The target is a HigA-family addiction module antidote protein from Desulfobulbales, or possibly one domain of it. The site is a mostly helical surface where a hydrophobic patch lies beside a cluster of acidic side chains. The binder is a nanobody, numbered sequentially along its chain.

Target sequence: MGAMHNPPHPGEIIKEDVLEAEGISVTEASRQLGVSRVTLSRLLNGKSGISVDMALRLSQWLGTTPELWLRMQDSCDLWQAGKTKRPKVKPLQSRETTSSPS

Starting nanobody: QVQLVESGGGLVQAGGTLKLSCAASGSSVYMYKMAWYRQAPGKQRELVASIFGGGVTRYADSVKGRFTISKDNAENTLYLRMNSLKPEDTAVYYCKAYTFEYGLVVEYWGQGTQVTVSS

The predicted pose of the binder on its target:
């Protein structure tokens, strides 16, 4: 588990494991999902992420949980965000317990 | 870790029926998709049928109306009932499962079970 890995964009998973594997065109998938072809194409090509609305649509369409798609998105976002620098944030310091007043 | 074990293959006459099983064992992970693939000699492995999370099923055109995919969630077992078998259905049949574990899609394959349909 110490090996670094690049989580797939959820759009790639949908493209490969749903559309390509099942022989479903982008046009037909967008029609069934009730989204524009452009919206779906951007997701499939990694140009946009999965929104909560899209996760709910996918869950209805495929009978999966919506949390599946959101977890994939979060994994991808965390990996990508880890490639940029941030200001360092220190852990919240514990309150020191002083001697009890007695 | 998921382990997939297929069974139920064999020799059957054309027009016959066969039921394949794929028992999934190992850790209890959410398998958001399971599928049957097949590979005939000299051919590429092809998707036969798939079942998504809550039982949404799809079939290759060549088997539609003849094959039925199903999953028993309590037994964690995938099935493929094959009716009206044709010699063209002769192939090794593989079970596949798709999971999402530790930030990755993890795919598991069974070792396959031979189906031979004689004319």
């Amino acid at each position: 588990m110490g090996a670094m890995h690049n989580p797939p964009h959820p759009g790639e998973i949908i493209k490969e494991d749903v559309l390509e594997a099942e022989g479903i065109s982008v046009t037909e998938a967008s029609r069934q999902l009730g989204v524009s072809r452009v919206t779906l194409s951007r997701l499939l090509n990694g140009k946009s992420g999965i929104s909560v609305d899209m996760a709910l649509r996918l869950s209805q369409w495929l009978g999966t949980t919506p949390e599946l798609w959101l977890r994939m998105q979060d994994s991808c976002d965390l990996w990508q965000a880890g490639k940029t620098k941030r200001p360092k944030v220190k852990p919240l310091q514990s309150r020191e317990t002083t001697s009890s007043p007695s | 870790q998921v382990q997939l074990v297929e069974s139920g293959g064999g020799l059957v006459q054309a027009g016959g029926t066969l039921k394949l099983s794929c028992a999934a064992s190992g850790s209890s992970v959410y398998m958001y998709k399971m599928a049957w693939y097949r590979q005939a000699p000299g051919k590429q492995r092809e998707l036969v049928a798939s079942i998504f999370g809550g039982g949404v099923t799809r079939y290759a055109d060549s088997v539609k109306g003849r094959f039925t995919i199903s999953k028993d969630n309590a037994e964690n077992t995938l099935y493929l009932r094959m009716n009206s078998l044709k010699p063209e259905d002769t192939a090794v049949y593989y079970c596949k499962a798709y999971t999402f574990e530790y930030g990755l899609v993890v795919e598991y394959w069974g070792q396959g079970t031979q189906v031979t349909v004689s004319s």

All structures and binding effects here are computed predictions, with no experimental measurement behind them.

In the starting model, binder Tyr30, Tyr32 and Phe100 gather around target Leu68, while binder Phe52 and Val56 lie against target Leu62. Binder Lys33 and Arg58 form salt bridges with target Glu22. Each variant is built on the baseline, the best design up to that point, and compared with it.

With V29S in CDR1, predicted affinity is lower. Neither the valine nor the smaller, polar serine keeps a steady contact with the target, so the contacts do not explain the drop. The baseline keeps Val29.

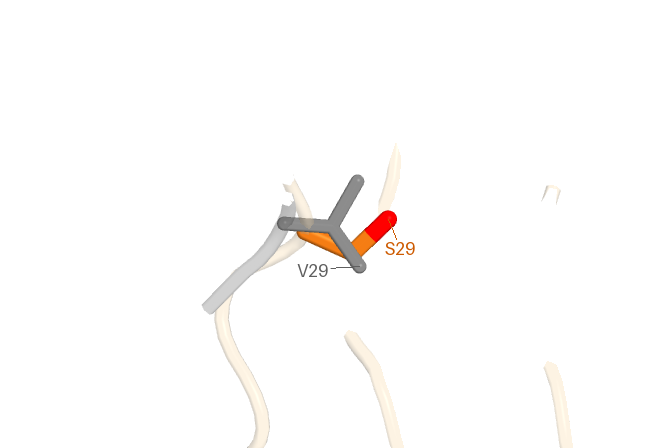
V29S, with no target residue near enough to draw; close-ups show the old side chain in gray, the new one in orange and target residues in blue. Throughout, dashed lines are the polar contacts of just the one model drawn; a bond that most other predictions lack is treated as absent in the text.

G54S, in CDR2, gives much lower predicted affinity. Gly54 makes a backbone-to-backbone hydrogen bond with target Gly63, whereas the serine variant cannot be placed reliably on the target. Such close backbone pairing may leave little room for a side chain as the loop sits in this design. The replacement is dropped.

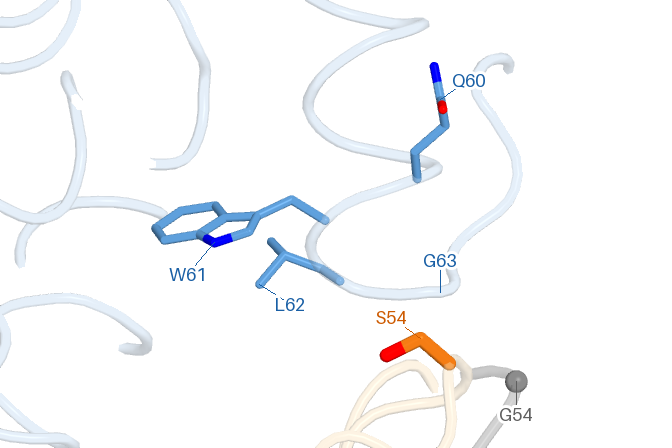
G54S beside target Gln60, Trp61, Leu62 and Gly63.

For K33I in CDR1, predicted affinity is far lower, and the model settles on no dependable binding mode. Lys33 forms a salt bridge with target Glu22 and a hydrogen bond to the backbone of target Asp17. An isoleucine side chain can do neither, and probably leaves the acidic cluster short of a partner. Lys33 stays.

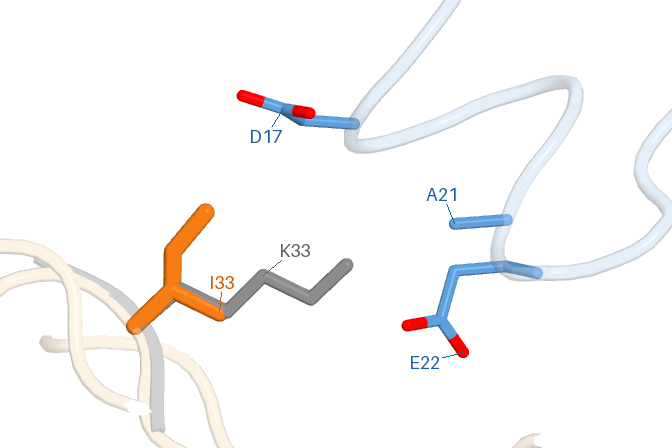
K33I laid onto the baseline's pose, near target Asp17, Ala21 and Glu22.

The CDR2 replacement R58Y leaves predicted affinity much lower. Arg58 lies against target Glu22 and Ile24, engaging the glutamate through both a salt bridge and a backbone hydrogen bond. With tyrosine, the binder's position becomes uncertain. The ring offers bulk but no positive charge, which is likely what this acidic spot needs, and the arginine is retained.

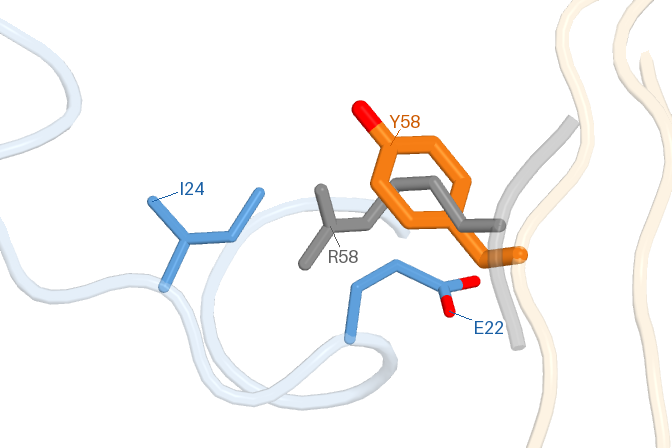
R58Y with target Glu22 and Ile24.

Combining K33L, R58Y and F100H makes predicted affinity far lower, with no trustworthy model of the complex. Both basic partners of target Glu22 are gone, and a smaller, more polar ring replaces the CDR3 phenylalanine that rests on target Leu68, Arg71 and Met72. R58Y alone already causes a large drop, so little can be inferred about the other two. None is kept.

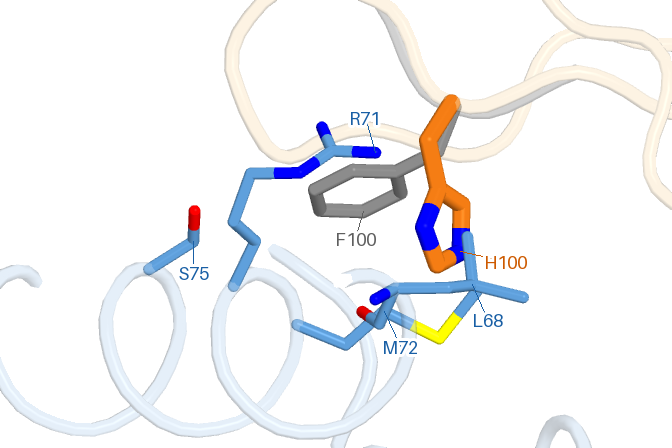
F100H laid onto the baseline's pose, among target Leu68, Arg71, Met72 and Ser75.

Predicted affinity is lower with Y102G in CDR3. The tyrosine rests against Met1 at the target's N terminus, while glycine makes no lasting contact. Binder Leu104 also lets go of target His5, suggesting that the ring helps hold this part of the loop against the start of the target chain. The baseline is unchanged.

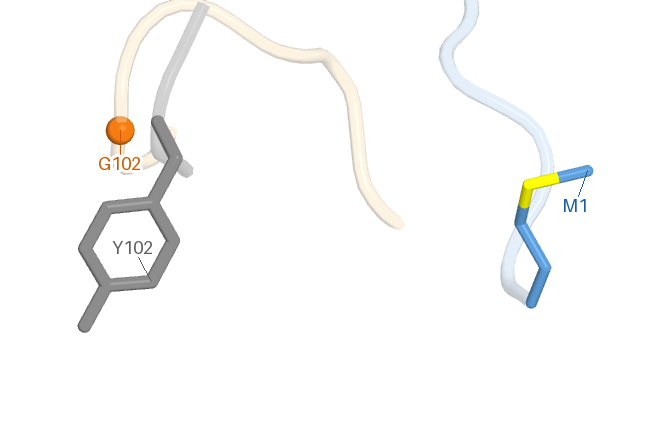
Y102G and target Met1.

When V29S, Y30G and G55I are made together, predicted affinity is higher. Ser29 still has no steady contact. Gly30 gives up the tyrosine's hydrogen bond to the backbone of target Thr65 and only grazes target Leu68. In CDR2, Ile55 reaches target Leu62, where glycine offered nothing, and binder Val56 picks up target Val18, although binder Gly54 loses its bond to target Gly63.

Extra hydrophobic packing is a plausible source of the gain, but no replacement can be credited individually. All three enter the baseline, including V29S, which was unfavorable alone.

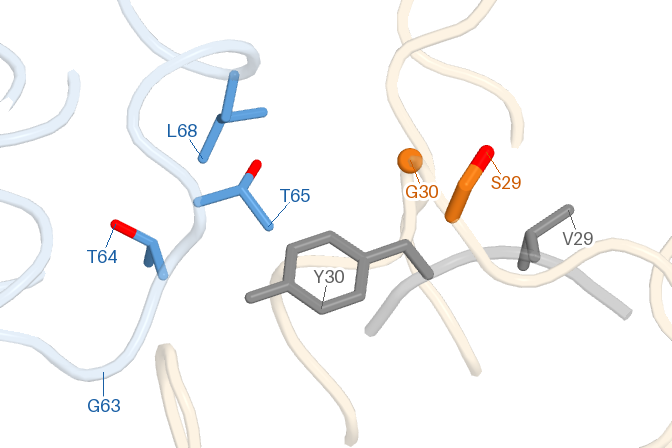
Y30G and V29S, with target Gly63, Thr64, Thr65 and Leu68.

On this new baseline, G54S yields higher predicted affinity. Gly54 has no stable contact here, whereas Ser54 pairs its backbone with those of target Leu62 and Gly63. Asn73 in the binder's framework also gains a hydrogen bond to the Gly63 backbone, while binder Lys33 stops packing against target Asp17.

The same replacement was very costly in the starting design. The intervening changes may have repositioned the loop so that serine now fits and steadies its backbone. Ser54 is carried forward.

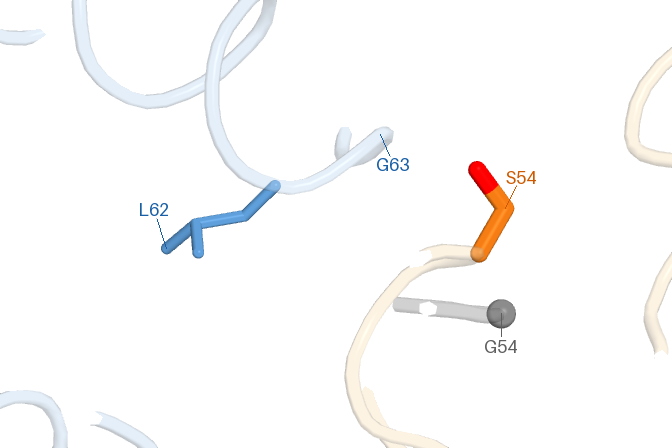
G54S next to target Leu62 and Gly63.

G53L, one position earlier in CDR2, results in much lower predicted affinity. Gly53 just brushes target Leu62, Gly63 and Thr64. Leucine packs against Leu62 and Thr64, but the whole binder shifts: its Phe52 and Ser54 lose their hold on target Leu62, and its Tyr32 leaves target Leu68. New contacts, including a salt bridge from binder Arg58 to target Glu20, do not compensate. The space seems too tight for leucine, and Gly53 remains.

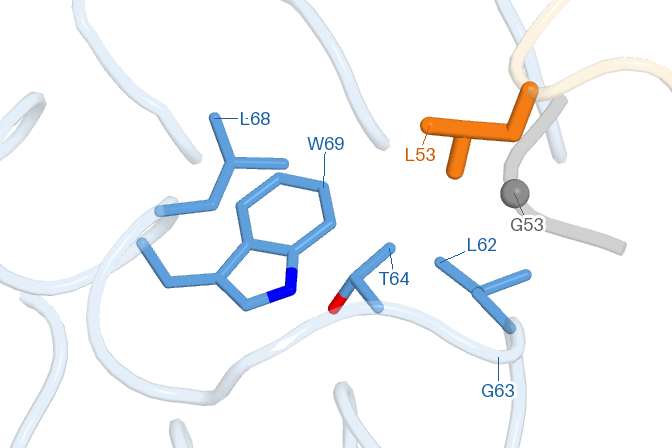
G53L among target Leu62, Gly63, Thr64, Leu68 and Trp69.

A variant carrying G30F, Y32F and F52H has far lower predicted affinity and no reliable placement on the target. In the baseline, Gly30 skims target Leu68, Tyr32 covers target Leu68 and Met72, and Phe52 sits among target Ile13, Asp17, Val18, Leu62, Thr64 and Trp69. A polar histidine in that largely hydrophobic pocket is a likely cause, though the added ring at 30 or the missing hydroxyl at 32 could contribute. All three are discarded.

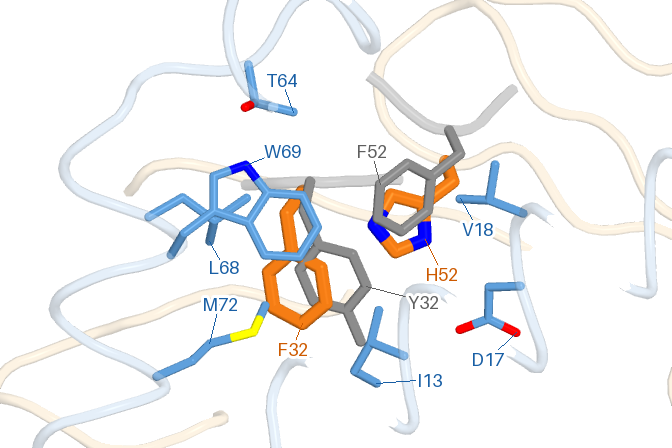
F52H and Y32F, with target Ile13, Asp17, Val18, Thr64, Leu68, Trp69 and Met72.

With G30L alone, predicted affinity is higher. Where glycine hardly reaches target Leu68, leucine lies across target Glu67, Leu68 and Arg71. Its branched side chain probably fills vacant space along this helix, meeting the target leucine and the aliphatic stems of the charged residues. Leu30 joins the baseline.

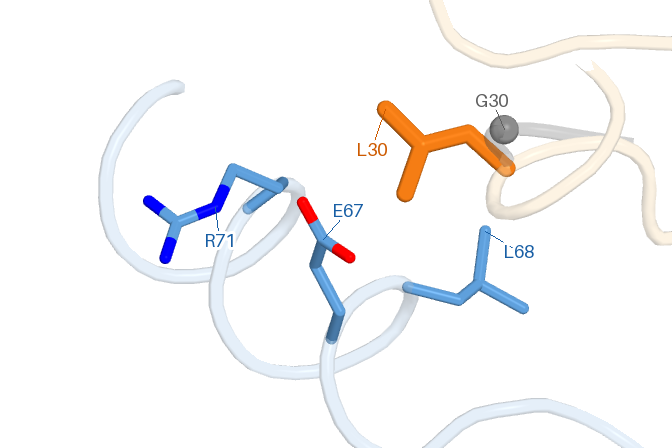
G30L against target Glu67, Leu68 and Arg71.

Making S28T, L30G and S54N together leaves predicted affinity lower. Position 28 has no steady contact either way, and Asn54 preserves the backbone bond to target Leu62. Gly30 retains only a light touch on target Leu68 and Arg71, and the backbone of binder Ser29 switches its hydrogen bond from target Thr65 to Arg71. Losing the leucine's packing is the likeliest cause, given the effect of G30L alone. The baseline stands.

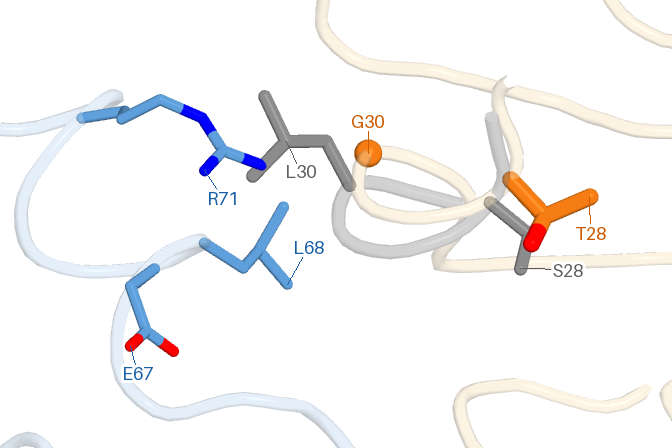
L30G and S28T, with target Glu67, Leu68 and Arg71.

S29D leaves predicted affinity about the same. Serine and aspartate both hydrogen-bond to target Thr65 through their backbone, which may be why the added charge makes little difference. Ser29 is retained.

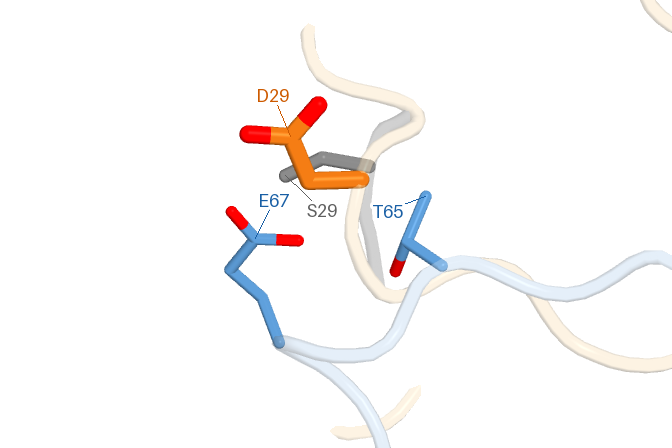
S29D near target Thr65 and Glu67.

Predicted affinity is much lower for Y32N in CDR1. Tyrosine spans target Leu68 and Met72. The shorter asparagine keeps Leu68, touches target Thr64 and hydrogen-bonds to target Thr65, but no longer reaches Met72. Binder Ser29 loses its own bond to Thr65, and binder Leu30 comes off target Glu67 and Leu68, although binder Ser54 and Phe100 gain contacts. New polar bonds appear to be a poor exchange for a ring that covers hydrophobic surface and supports its neighbors. Tyr32 stays.

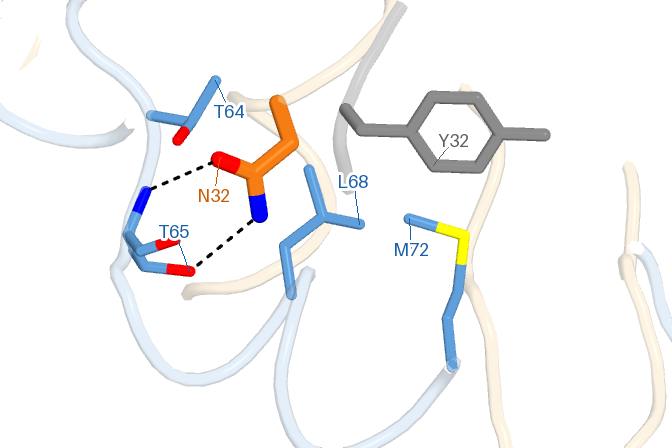
Y32N with target Thr64, Thr65, Leu68 and Met72.

After I55R in CDR2, predicted affinity is essentially unchanged. Arginine packs against target Leu62 as isoleucine does, presumably using its aliphatic stem. Binder Ser29 gains a hydrogen bond to target Glu67 without a net benefit, and the baseline keeps Ile55.

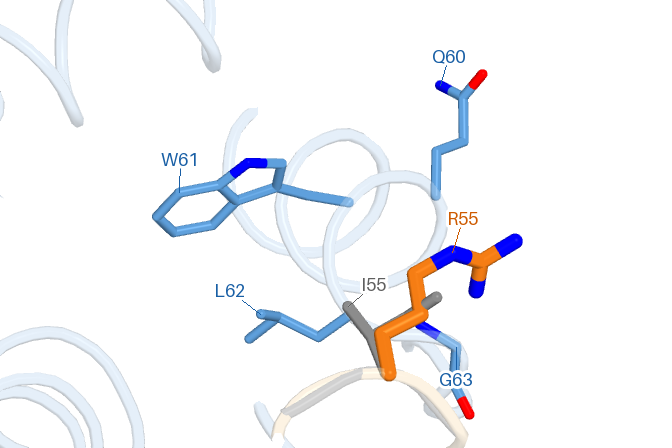
I55R beside target Gln60, Trp61, Leu62 and Gly63.

The combination of L30G, F100I and V105T has far lower predicted affinity. Gly30 again gives up the leucine's packing. In CDR3, Phe100 contacts target Pro8, Arg71, Met72 and Ser75, while isoleucine keeps only Pro8 and Met72. Thr105 sits more firmly on target Pro8 than valine does, and binder Ser29 gains a hydrogen bond to target Arg71. Thinner packing on both sides of Arg71 may explain the drop, though the individual effects cannot be separated. None is adopted.

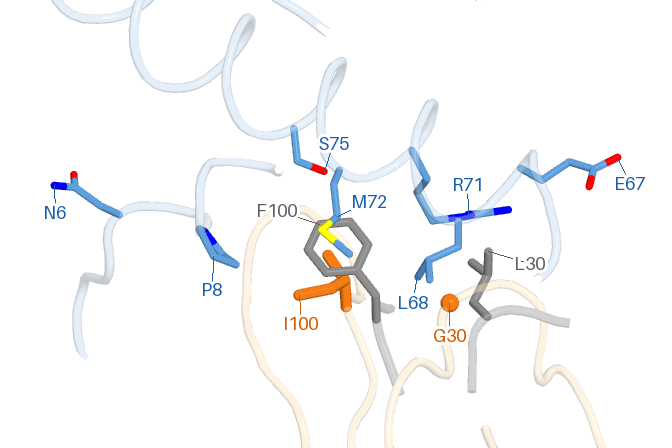
F100I and L30G, with target Asn6, Pro8, Glu67, Leu68, Arg71, Met72 and Ser75.

The best design overall is the baseline established by G30L. It differs from the start by V29S, Y30L, G54S and G55I, has much higher predicted affinity, and its interface is modelled with confidence.

Final nanobody: QVQLVESGGGLVQAGGTLKLSCAASGSSSLMYKMAWYRQAPGKQRELVASIFGSIVTRYADSVKGRFTISKDNAENTLYLRMNSLKPEDTAVYYCKAYTFEYGLVVEYWGQGTQVTVSS

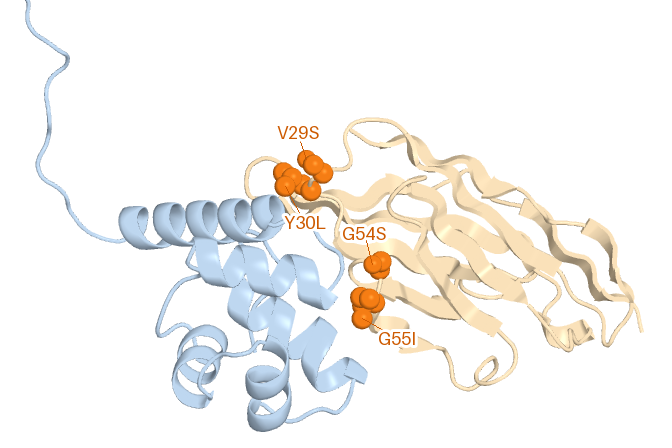
The final complex, with the target in pale blue, the binder in pale orange and side chains that differ from the start as orange spheres.

Against this target, the predictions favor broad hydrophobic coverage. The helix bearing target Leu68, Arg71 and Met72 is best served by leucine at binder position 30, tyrosine at 32 and probably phenylalanine at 100. Binder Phe52 fills the pocket around target Ile13, Val18, Leu62 and Trp69, with binder Val56 alongside. CDR2 fits closely against target Leu62 and Gly63, favoring glycine at 53, serine at 54 once its surroundings allow, and an aliphatic surface at 55, from either isoleucine or arginine. Position 29 now binds through its backbone and accepts serine or aspartate.

The predictions also favor keeping binder Lys33 and Arg58 facing the acidic cluster, and Tyr102 in CDR3, though these were tested only in the starting design. In the final model, Lys33 pairs with target Asp17 and Arg58 rests on target Ala21. The changes to avoid are removing those positive charges, crowding position 53, stripping the side chain from 30 without replacing its packing, and trading the interface's aromatic rings for smaller or more polar groups.